# Mutations in a minibinder against a SnoaL-like protein

A proline stands out in the site studied here, its rigid, nonpolar ring lying in a loop just beyond a short helix that contains two glycines. It belongs to the target, a SnoaL-like domain-containing protein from the Terrabacteria group.

Target sequence: MQNAEIFRTYLARFTSGDREGAAELLTEDFRFHGPMLQSEGKAAFLEGSAGLCPIMRGADVHRQWEAGDEVCSIYDFKIETSAGVSSIAMAEWTTFRDGKLAAARLIFDTAAMSALQPST

Starting sequence of the 89-residue minibinder: SDDDEDDDDKYLIRLTNKDKEKQKKYYKFLKRIVKEKFGDYGIEIELDEDGDIDIWVKKKYFKRFLKILKMTLNYLPMPVEIEVEDEER

The predicted pose of the binder on its target:
């Protein structure tokens, strides 16, 4: 399975709340770095991201680039709020080891997250 | 097998905001989330006459649910205050 395909499988499991299935695709030392979470180790990442589980509504992957053990993905991350389902554009740079995600750097505009509020 | 000693004991989480119309909207949203994502937790959620959102959670799930709720609310611009009922009351 190509690393880009592994990322899409992981993202689908993660955003559907399949915590065990997503965890199977992470290395034990998985490192995550994004605007709202920085974690070292798989367990810390799963704990730190648990607050997204109730409000995630999937993701739409638009483009991916793969070079060696690295994949960069451009996708829309879907979140439900009291105002309905909204999308946030994300870029995620992932590094793979032995068919599992070993590191991820997530990049998105945090102002887009704040704009999920209903209009004032 | 099931945890039959404490299944019926529940603790209260109360979400408050002076704006009753916003609380109605928040309640409708939270009720859907609880039903769809926490169905196995046996959670009861109600909007009371004062506009407070009362969430009753089984004792064995309370700590985990409260932690997740606080984390989720940090992603959402839902200005509510969280009150936790003393379990000895």
């Amino acid at each position: 399975m190509q690393n880009a395909e592994i990322f899409r499988t992981y993202l689908a499991r993660f955003t559907s709340g399949d915590r065990e299935g997503a965890a199977e695709l992470l290395t034990e030392d998985f490192r995550f770095h994004g605007p709202m979470l920085q974690s070292e180790g798989k367990a810390a990442f799963l704990e730190g991201s648990a607050g997204l589980c109730p409000i995630m509504r999937g993701a739409d992957v638009h483009r991916q680039w793969e070079a060696g053990d690295e994949v960069c993905s451009i996708y829309d991350f879907k979140i439900e709020t009291s105002a309905g389902v909204s999308s946030i554009a994300m870029a995620e740079w992932t590094t793979f080891r032995d068919g599992k995600l070993a590191a991820a750097r997530l990049i998105f505009d945090t102002a887009a997250m704040s704009a999920l509020q209903p209009s004032t | 097998s099931d945890d039959d000693e404490d299944d019926d004991d529940k603790y209260l989480i109360r979400l408050t905001n002076k704006d009753k119309e916003k609380q109605k909207k928040y309640y409708k949203f939270l009720k859907r989330i609880v039903k769809e994502k926490f169905g196995d937790y046996g959670i009861e959620i109600e909007l009371d006459e004062d506009g407070d959102i009362d969430i009753w959670v089984k004792k064995k799930y309370f700590k985990r649910f409260l932690k997740i709720l606080k984390m989720t609310l940090n992603y959402l611009p839902m200005p509510v205050e969280i009150e936790v009922e003393d379990e000895e009351r």

The starting design met the target mainly through two helices. Helix 1 faced the target's Pro54 and Glu80 to Ser82, while helix 2 ran from the target's Glu47 past Gly51 to Ile55 and also reached Met36. Each variant was made from the best design so far and compared with it. Binding was never measured, and every structure and outcome described here is a computational prediction.

## K37L

The modelled interface deteriorated with K37L. In helix 1, Lys37 had packed against the target's Pro54, with its positive charge close to the target's Arg57. Leucine kept the proline contact and removed the like charge, but the binder's Met71 lost its packing on the target's Gly51. Any relief of repulsion was apparently insufficient, and lysine stayed.

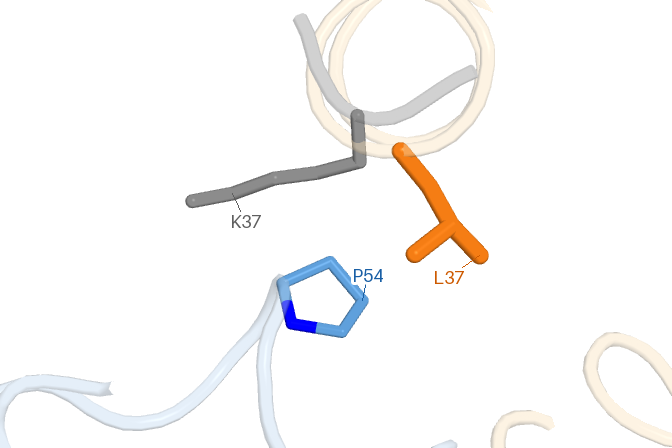
K37L beside the target's Pro54, with the old binder laid onto the new pose; the old side chain is gray, the new one orange and the target's residues blue. Only one of the repeated predictions is pictured each time, with dashes for its possible hydrogen bonds; the description keeps to bonds found in a majority of the models.

## K25R

K25R left the modelled interface essentially unchanged. Lys25, in helix 1, had rested on the target's Ser82, whereas arginine rested on the target's Pro118. One long, positive side chain seemed to serve as well as the other, and the mutation was not kept.

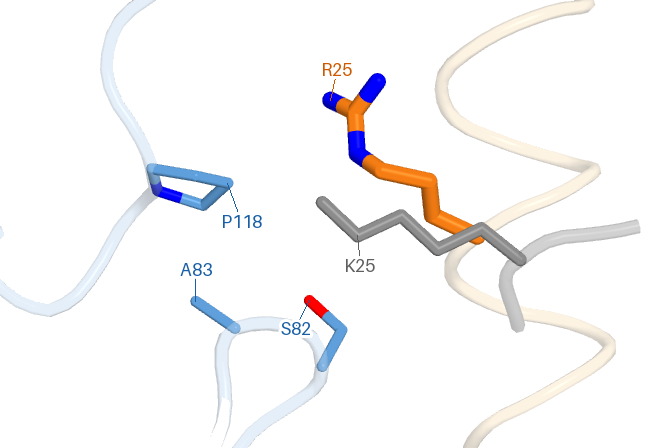
K25R near the target's Ser82, Ala83 and Pro118.

## K37Q + L76M

With K37Q + L76M, the modelled interface deteriorated. Lys37 had lain against the target's Pro54, and Leu76 in helix 2 against the target's Ile55 and Thr81. The variant could not be placed reliably on the target, so its contacts offered no explanation and neither mutation could be singled out. Both were discarded.

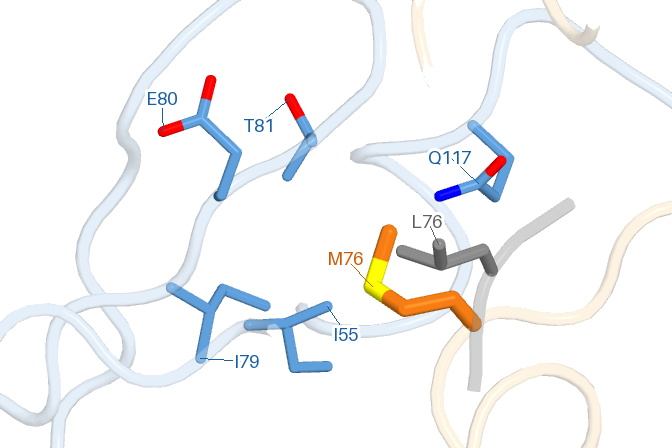
L76M with the target's Ile55, Ile79, Glu80, Thr81 and Gln117.

## K25E + I68E

The pair K25E + I68E made the modelled interface poorer. Glu25 preserved lysine's packing on the target's Ser82 and added a hydrogen bond to it. In helix 2, Ile68 had grazed the target's Ala50, Gly51 and Pro54, but Glu68 grazed only Gly51, which the binder's Met71 no longer packed against. A carboxylate near this nonpolar patch may have been costly to desolvate, although the two mutations were not separated. Neither was retained.

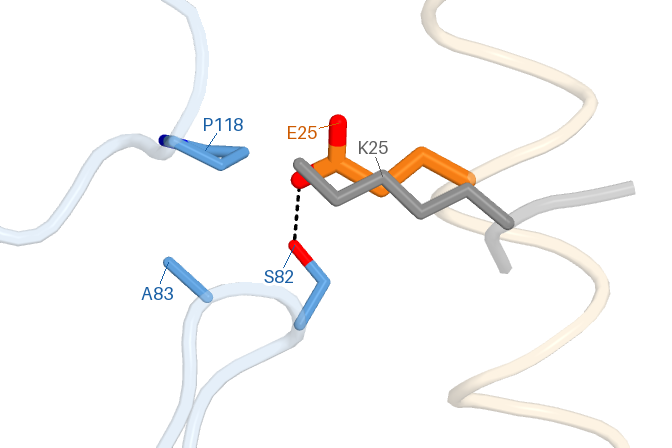
K25E near the target's Ser82, Ala83 and Pro118.

## M71Q

M71Q improved the modelled interface. Met71, in helix 2, had packed over the target's Gly48 and Gly51. Glutamine still covered Gly51 and also formed hydrogen bonds to the target's backbone at Glu47 and Gly51. Glycines leave the main chain accessible, which probably suited an amide of about methionine's reach. This variant became the best design so far.

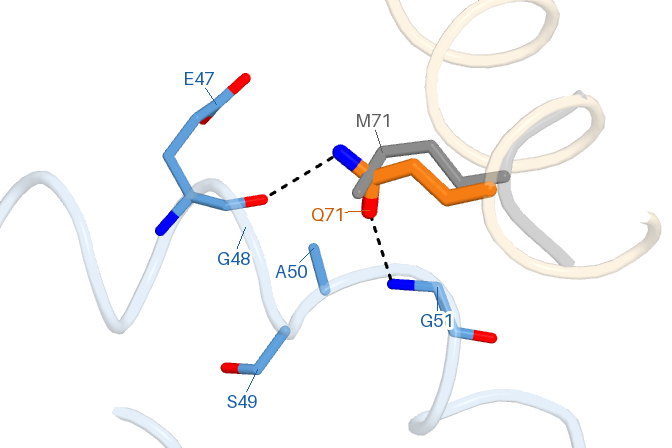
M71Q alongside the target's Glu47 to Gly51.

## Y75F

The modelled interface held steady under Y75F. Tyr75, in helix 2, had packed against the target's Met36, Gly51 and Leu52, and phenylalanine did the same. The aromatic ring therefore appeared to matter more than its hydroxyl. Tyrosine remained in place.

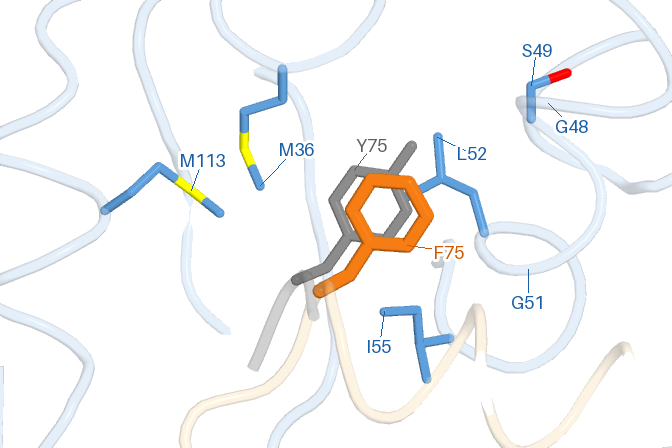
Y75F among target residues including Met36, Gly51 and Leu52.

## F29R

F29R caused a severe deterioration of the modelled interface. From helix 1, Phe29 had lain across the target's Glu80, Thr81 and Ser82; with arginine, no dependable binding arrangement emerged. Although arginine could in principle pair with Glu80, a flexible, charged side chain was probably a poor replacement for the broad, flat ring. Phenylalanine was kept.

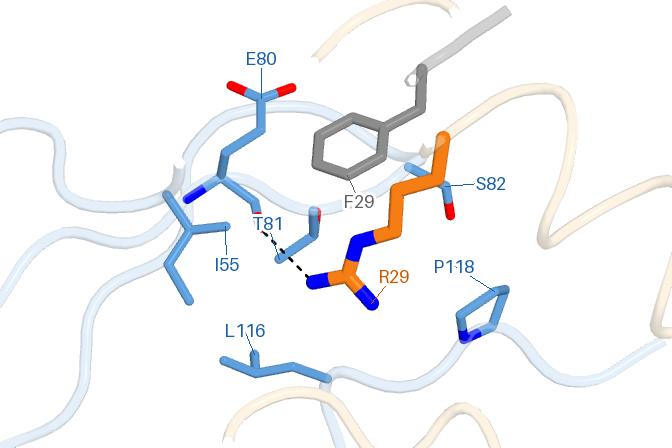
F29R with target residues including Glu80, Thr81 and Ser82.

## L76A

Shortening a helix 2 side chain through L76A degraded the modelled interface. Alanine still touched the target's Ile55 and Thr81, as leucine had. The binder's Tyr75 gained a hydrogen bond to the backbone of the target's Gly48, while the binder's Pro77 lost contact with the target's Leu116. A methyl group presumably buried less nonpolar surface than leucine, and the mutation was dropped.

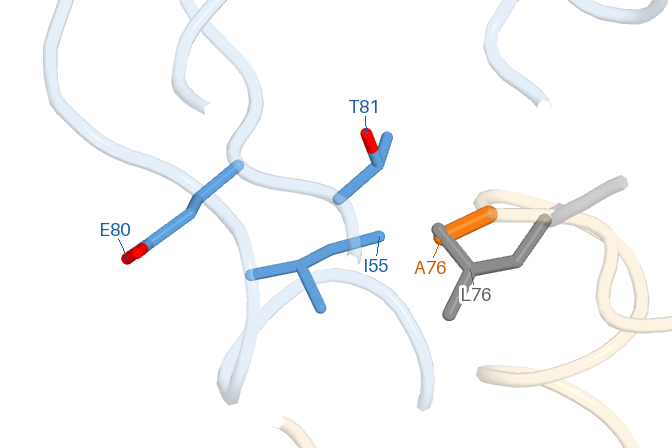
L76A facing the target's Ile55, Glu80 and Thr81.

## T72M + N74Y

The modelled interface improved with T72M + N74Y, both in helix 2. Thr72 had hydrogen-bonded to the backbone of the target's Gly51 and packed on Ile55. Methionine gave up that bond but covered both Pro54 and Ile55. Asn74 had only brushed the target's Met36, whereas tyrosine packed against it and hydrogen-bonded to its backbone.

Elsewhere, the binder's Lys22 reached the target's Thr120, and the binder's Tyr75 exchanged packing on the target's Gly51 for a hydrogen bond to the Gly48 backbone. The binder's Pro77 parted from the target's Leu116. Both larger side chains plausibly suited their nonpolar partners, but their contributions could not be told apart. They were carried forward together.

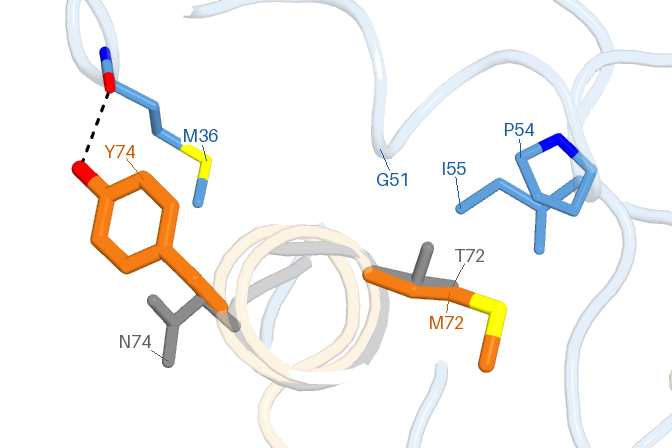
T72M + N74Y with the target's Met36, Gly51, Pro54 and Ile55.

## E36R

Reversing a charge with E36R made no appreciable difference to the modelled interface. Glu36, in helix 1, had made only glancing contact with the target's Arg57. Arginine formed a salt bridge with the target's Glu80 but also brought its positive charge close to Arg57. Attraction and repulsion may have cancelled, and glutamate stayed.

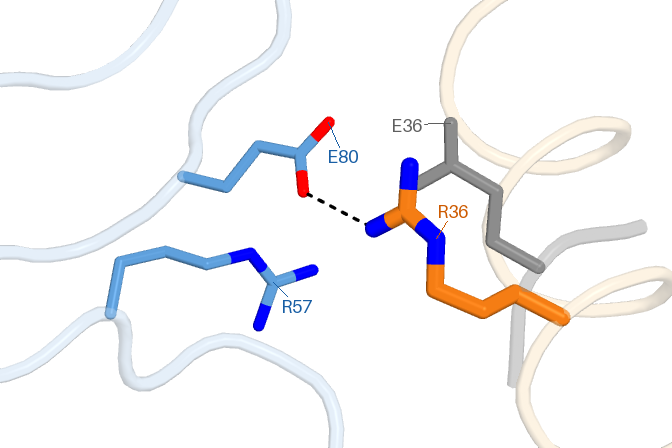
E36R near the target's Arg57 and Glu80.

## Y26K + M72I

After Y26K + M72I, the modelled interface was much as before. Position 26 in helix 1 made no consistent contact with the target as either residue. Ile72 retained methionine's packing on the target's Pro54 and Ile55 and added Gly51, while the binder's Leu76 lost contact with the target's Thr81. The result suggested that position 72 tolerated another nonpolar side chain, but neither mutation was adopted.

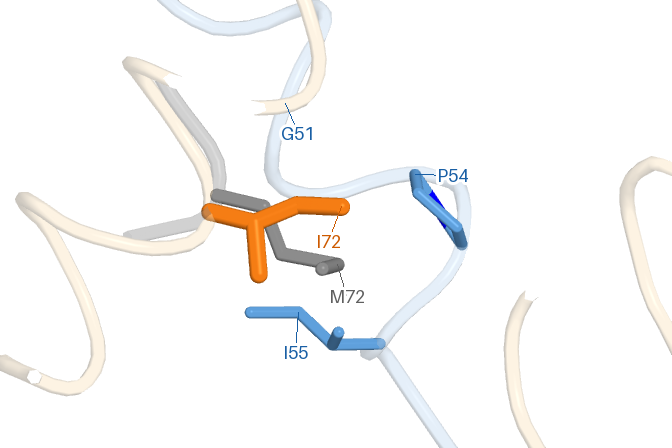
M72I against the target's Gly51, Pro54 and Ile55.

## I33N

The modelled interface deteriorated sharply with I33N. Ile33, in helix 1, had only lightly touched the target's Pro54, Ile55, Arg57 and Glu80. Asparagine hydrogen-bonded to Arg57 and packed on Glu80, but the binder's Lys22 and Leu76 lost their respective contacts with the target's Thr120 and Thr81. The local contacts did not explain so large a loss. Isoleucine, which was kept, may have supported the binder's own helix packing.

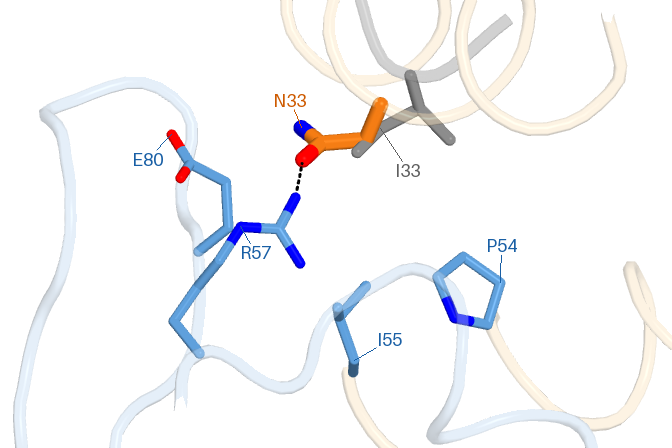
I33N with the target's Pro54, Ile55, Arg57 and Glu80.

## M72N

M72N greatly worsened the modelled interface. Met72 had covered the target's Pro54 and Ile55, and the asparagine variant had no well-defined position on the target. Since threonine, methionine and isoleucine had all packed on Ile55, the likely requirement was some nonpolar surface, which a short amide hardly offers. Methionine remained.

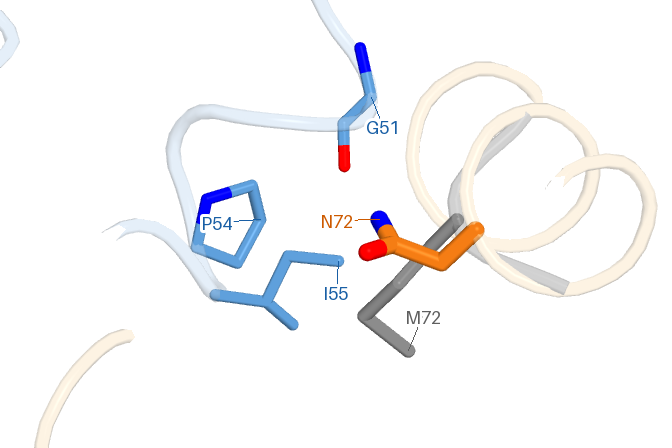
M72N near the target's Gly51, Pro54 and Ile55, with the variant laid onto the earlier design's pose.

## P77F

An improvement in the modelled interface followed P77F. In the loop after helix 2, Pro77 had made a backbone hydrogen bond to the target's Gln117. Phenylalanine instead packed against the target's Met36, Met113 and Ser114, and the binder's Gln71 gained packing on the target's Gly48. Methionine side chains mould readily to aromatic rings, which probably outweighed the lost bond. The variant became the best design so far.

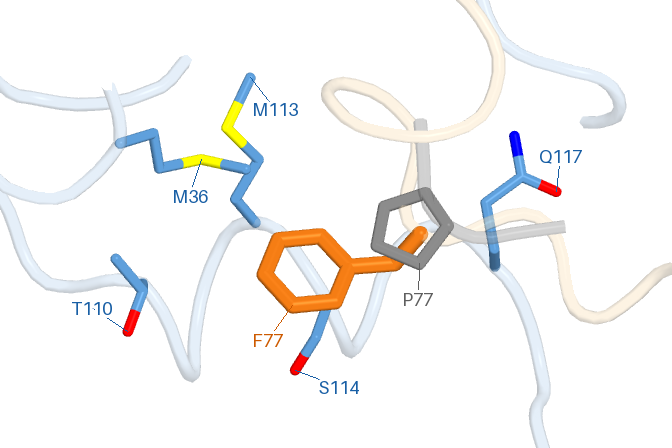
P77F among the target's Met36, Thr110, Met113, Ser114 and Gln117.

## Y74F + Y75D

Under Y74F + Y75D, the modelled interface deteriorated markedly. Phe74 still packed on the target's Met36 but lacked tyrosine's hydrogen bond to its backbone. Tyr75 had packed on the target's Met36 and Leu52 and bonded to the Gly48 backbone; aspartate kept only the Leu52 contact. The binder's Gln71 also lost its packing on the target's Gly48 and Gly51 and its bond to the Ala50 backbone. Replacing a ring with a charge on a nonpolar surface seemed the likelier cause, though neither mutation was tested alone. Both were rejected.

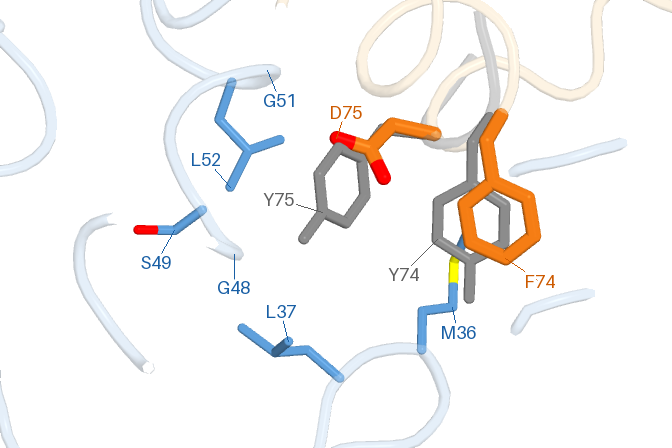
Y74F + Y75D with target residues including Met36, Gly48, Gly51 and Leu52.

## Y75F

Y75F, now in a design containing Met72, Tyr74 and Phe77, had no clear effect on the modelled interface. Phenylalanine lost tyrosine's hydrogen bond to the backbone of the target's Gly48, but kept the packing on Met36 and Leu52 and added Ser49 and Gly51. The hydroxyl again looked dispensable, although tyrosine was retained.

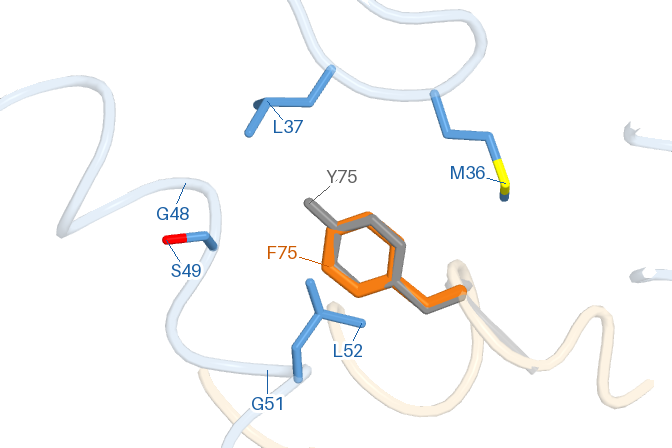
Y75F with target residues including Met36, Gly48, Ser49, Gly51 and Leu52.

## K22R

The modelled interface neither improved nor deteriorated with K22R. Lys22, in helix 1, had hydrogen-bonded to the backbone of the target's Pro118 and Ser119 and packed on Pro118. Arginine merely packed on Ser119. Bonds to this probably mobile end of the target chain may have been worth little, and lysine stayed.

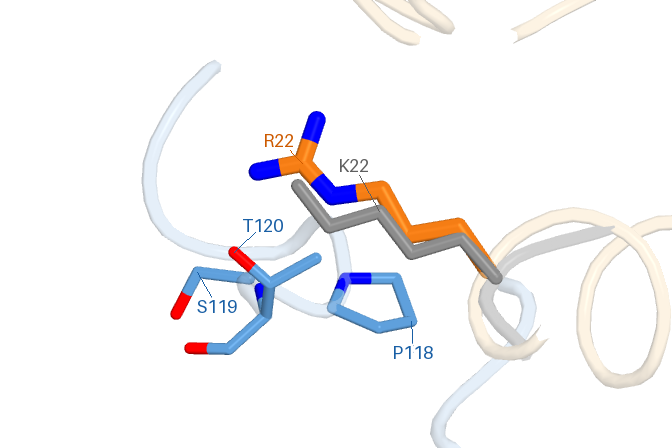
K22R beside the target's Pro118, Ser119 and Thr120.

## The resulting design

The best design overall carried M71Q + T72M + N74Y + P77F. Its interface was predicted with confidence and was far better than that modelled for the starting design.

Final sequence: SDDDEDDDDKYLIRLTNKDKEKQKKYYKFLKRIVKEKFGDYGIEIELDEDGDIDIWVKKKYFKRFLKILKQMLYYLFMPVEIEVEDEER

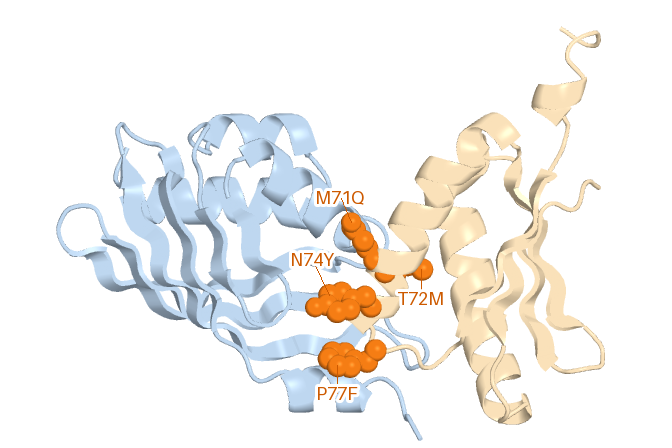
The whole final complex, with the target pale blue, the binder pale orange and the side chains that differ from the start as orange spheres.

## What the target wants from a binder

The predictions favored nonpolar coverage combined with hydrogen bonds to accessible target backbone. Glutamine at binder position 71 suited the target's main chain from Glu47 to Gly51. Methionine or isoleucine at binder position 72 covered the target's Pro54 and Ile55, with leucine preferred over alanine at 76. Aromatic rings at binder positions 74, 75 and 77 surrounded the target's Met36 and extended to Leu52 and Met113. Position 75 accepted tyrosine or phenylalanine, while the benefit of Tyr74 was seen only together with Met72.

In helix 1, the predictions favored keeping Phe29 against the target's Glu80 to Ser82, along with Ile33 and Lys37. The binder's Arg32 and Lys67 formed salt bridges with the target's Glu80 and Glu47, respectively, but were never varied. Arginine at binder positions 22, 25 or 36 brought no gain.

The mutations to avoid were chiefly those that put polar or charged groups in place of nonpolar packing: arginine at binder position 29, asparagine at 33 or 72 and, less certainly, glutamate at 68 or aspartate at 75.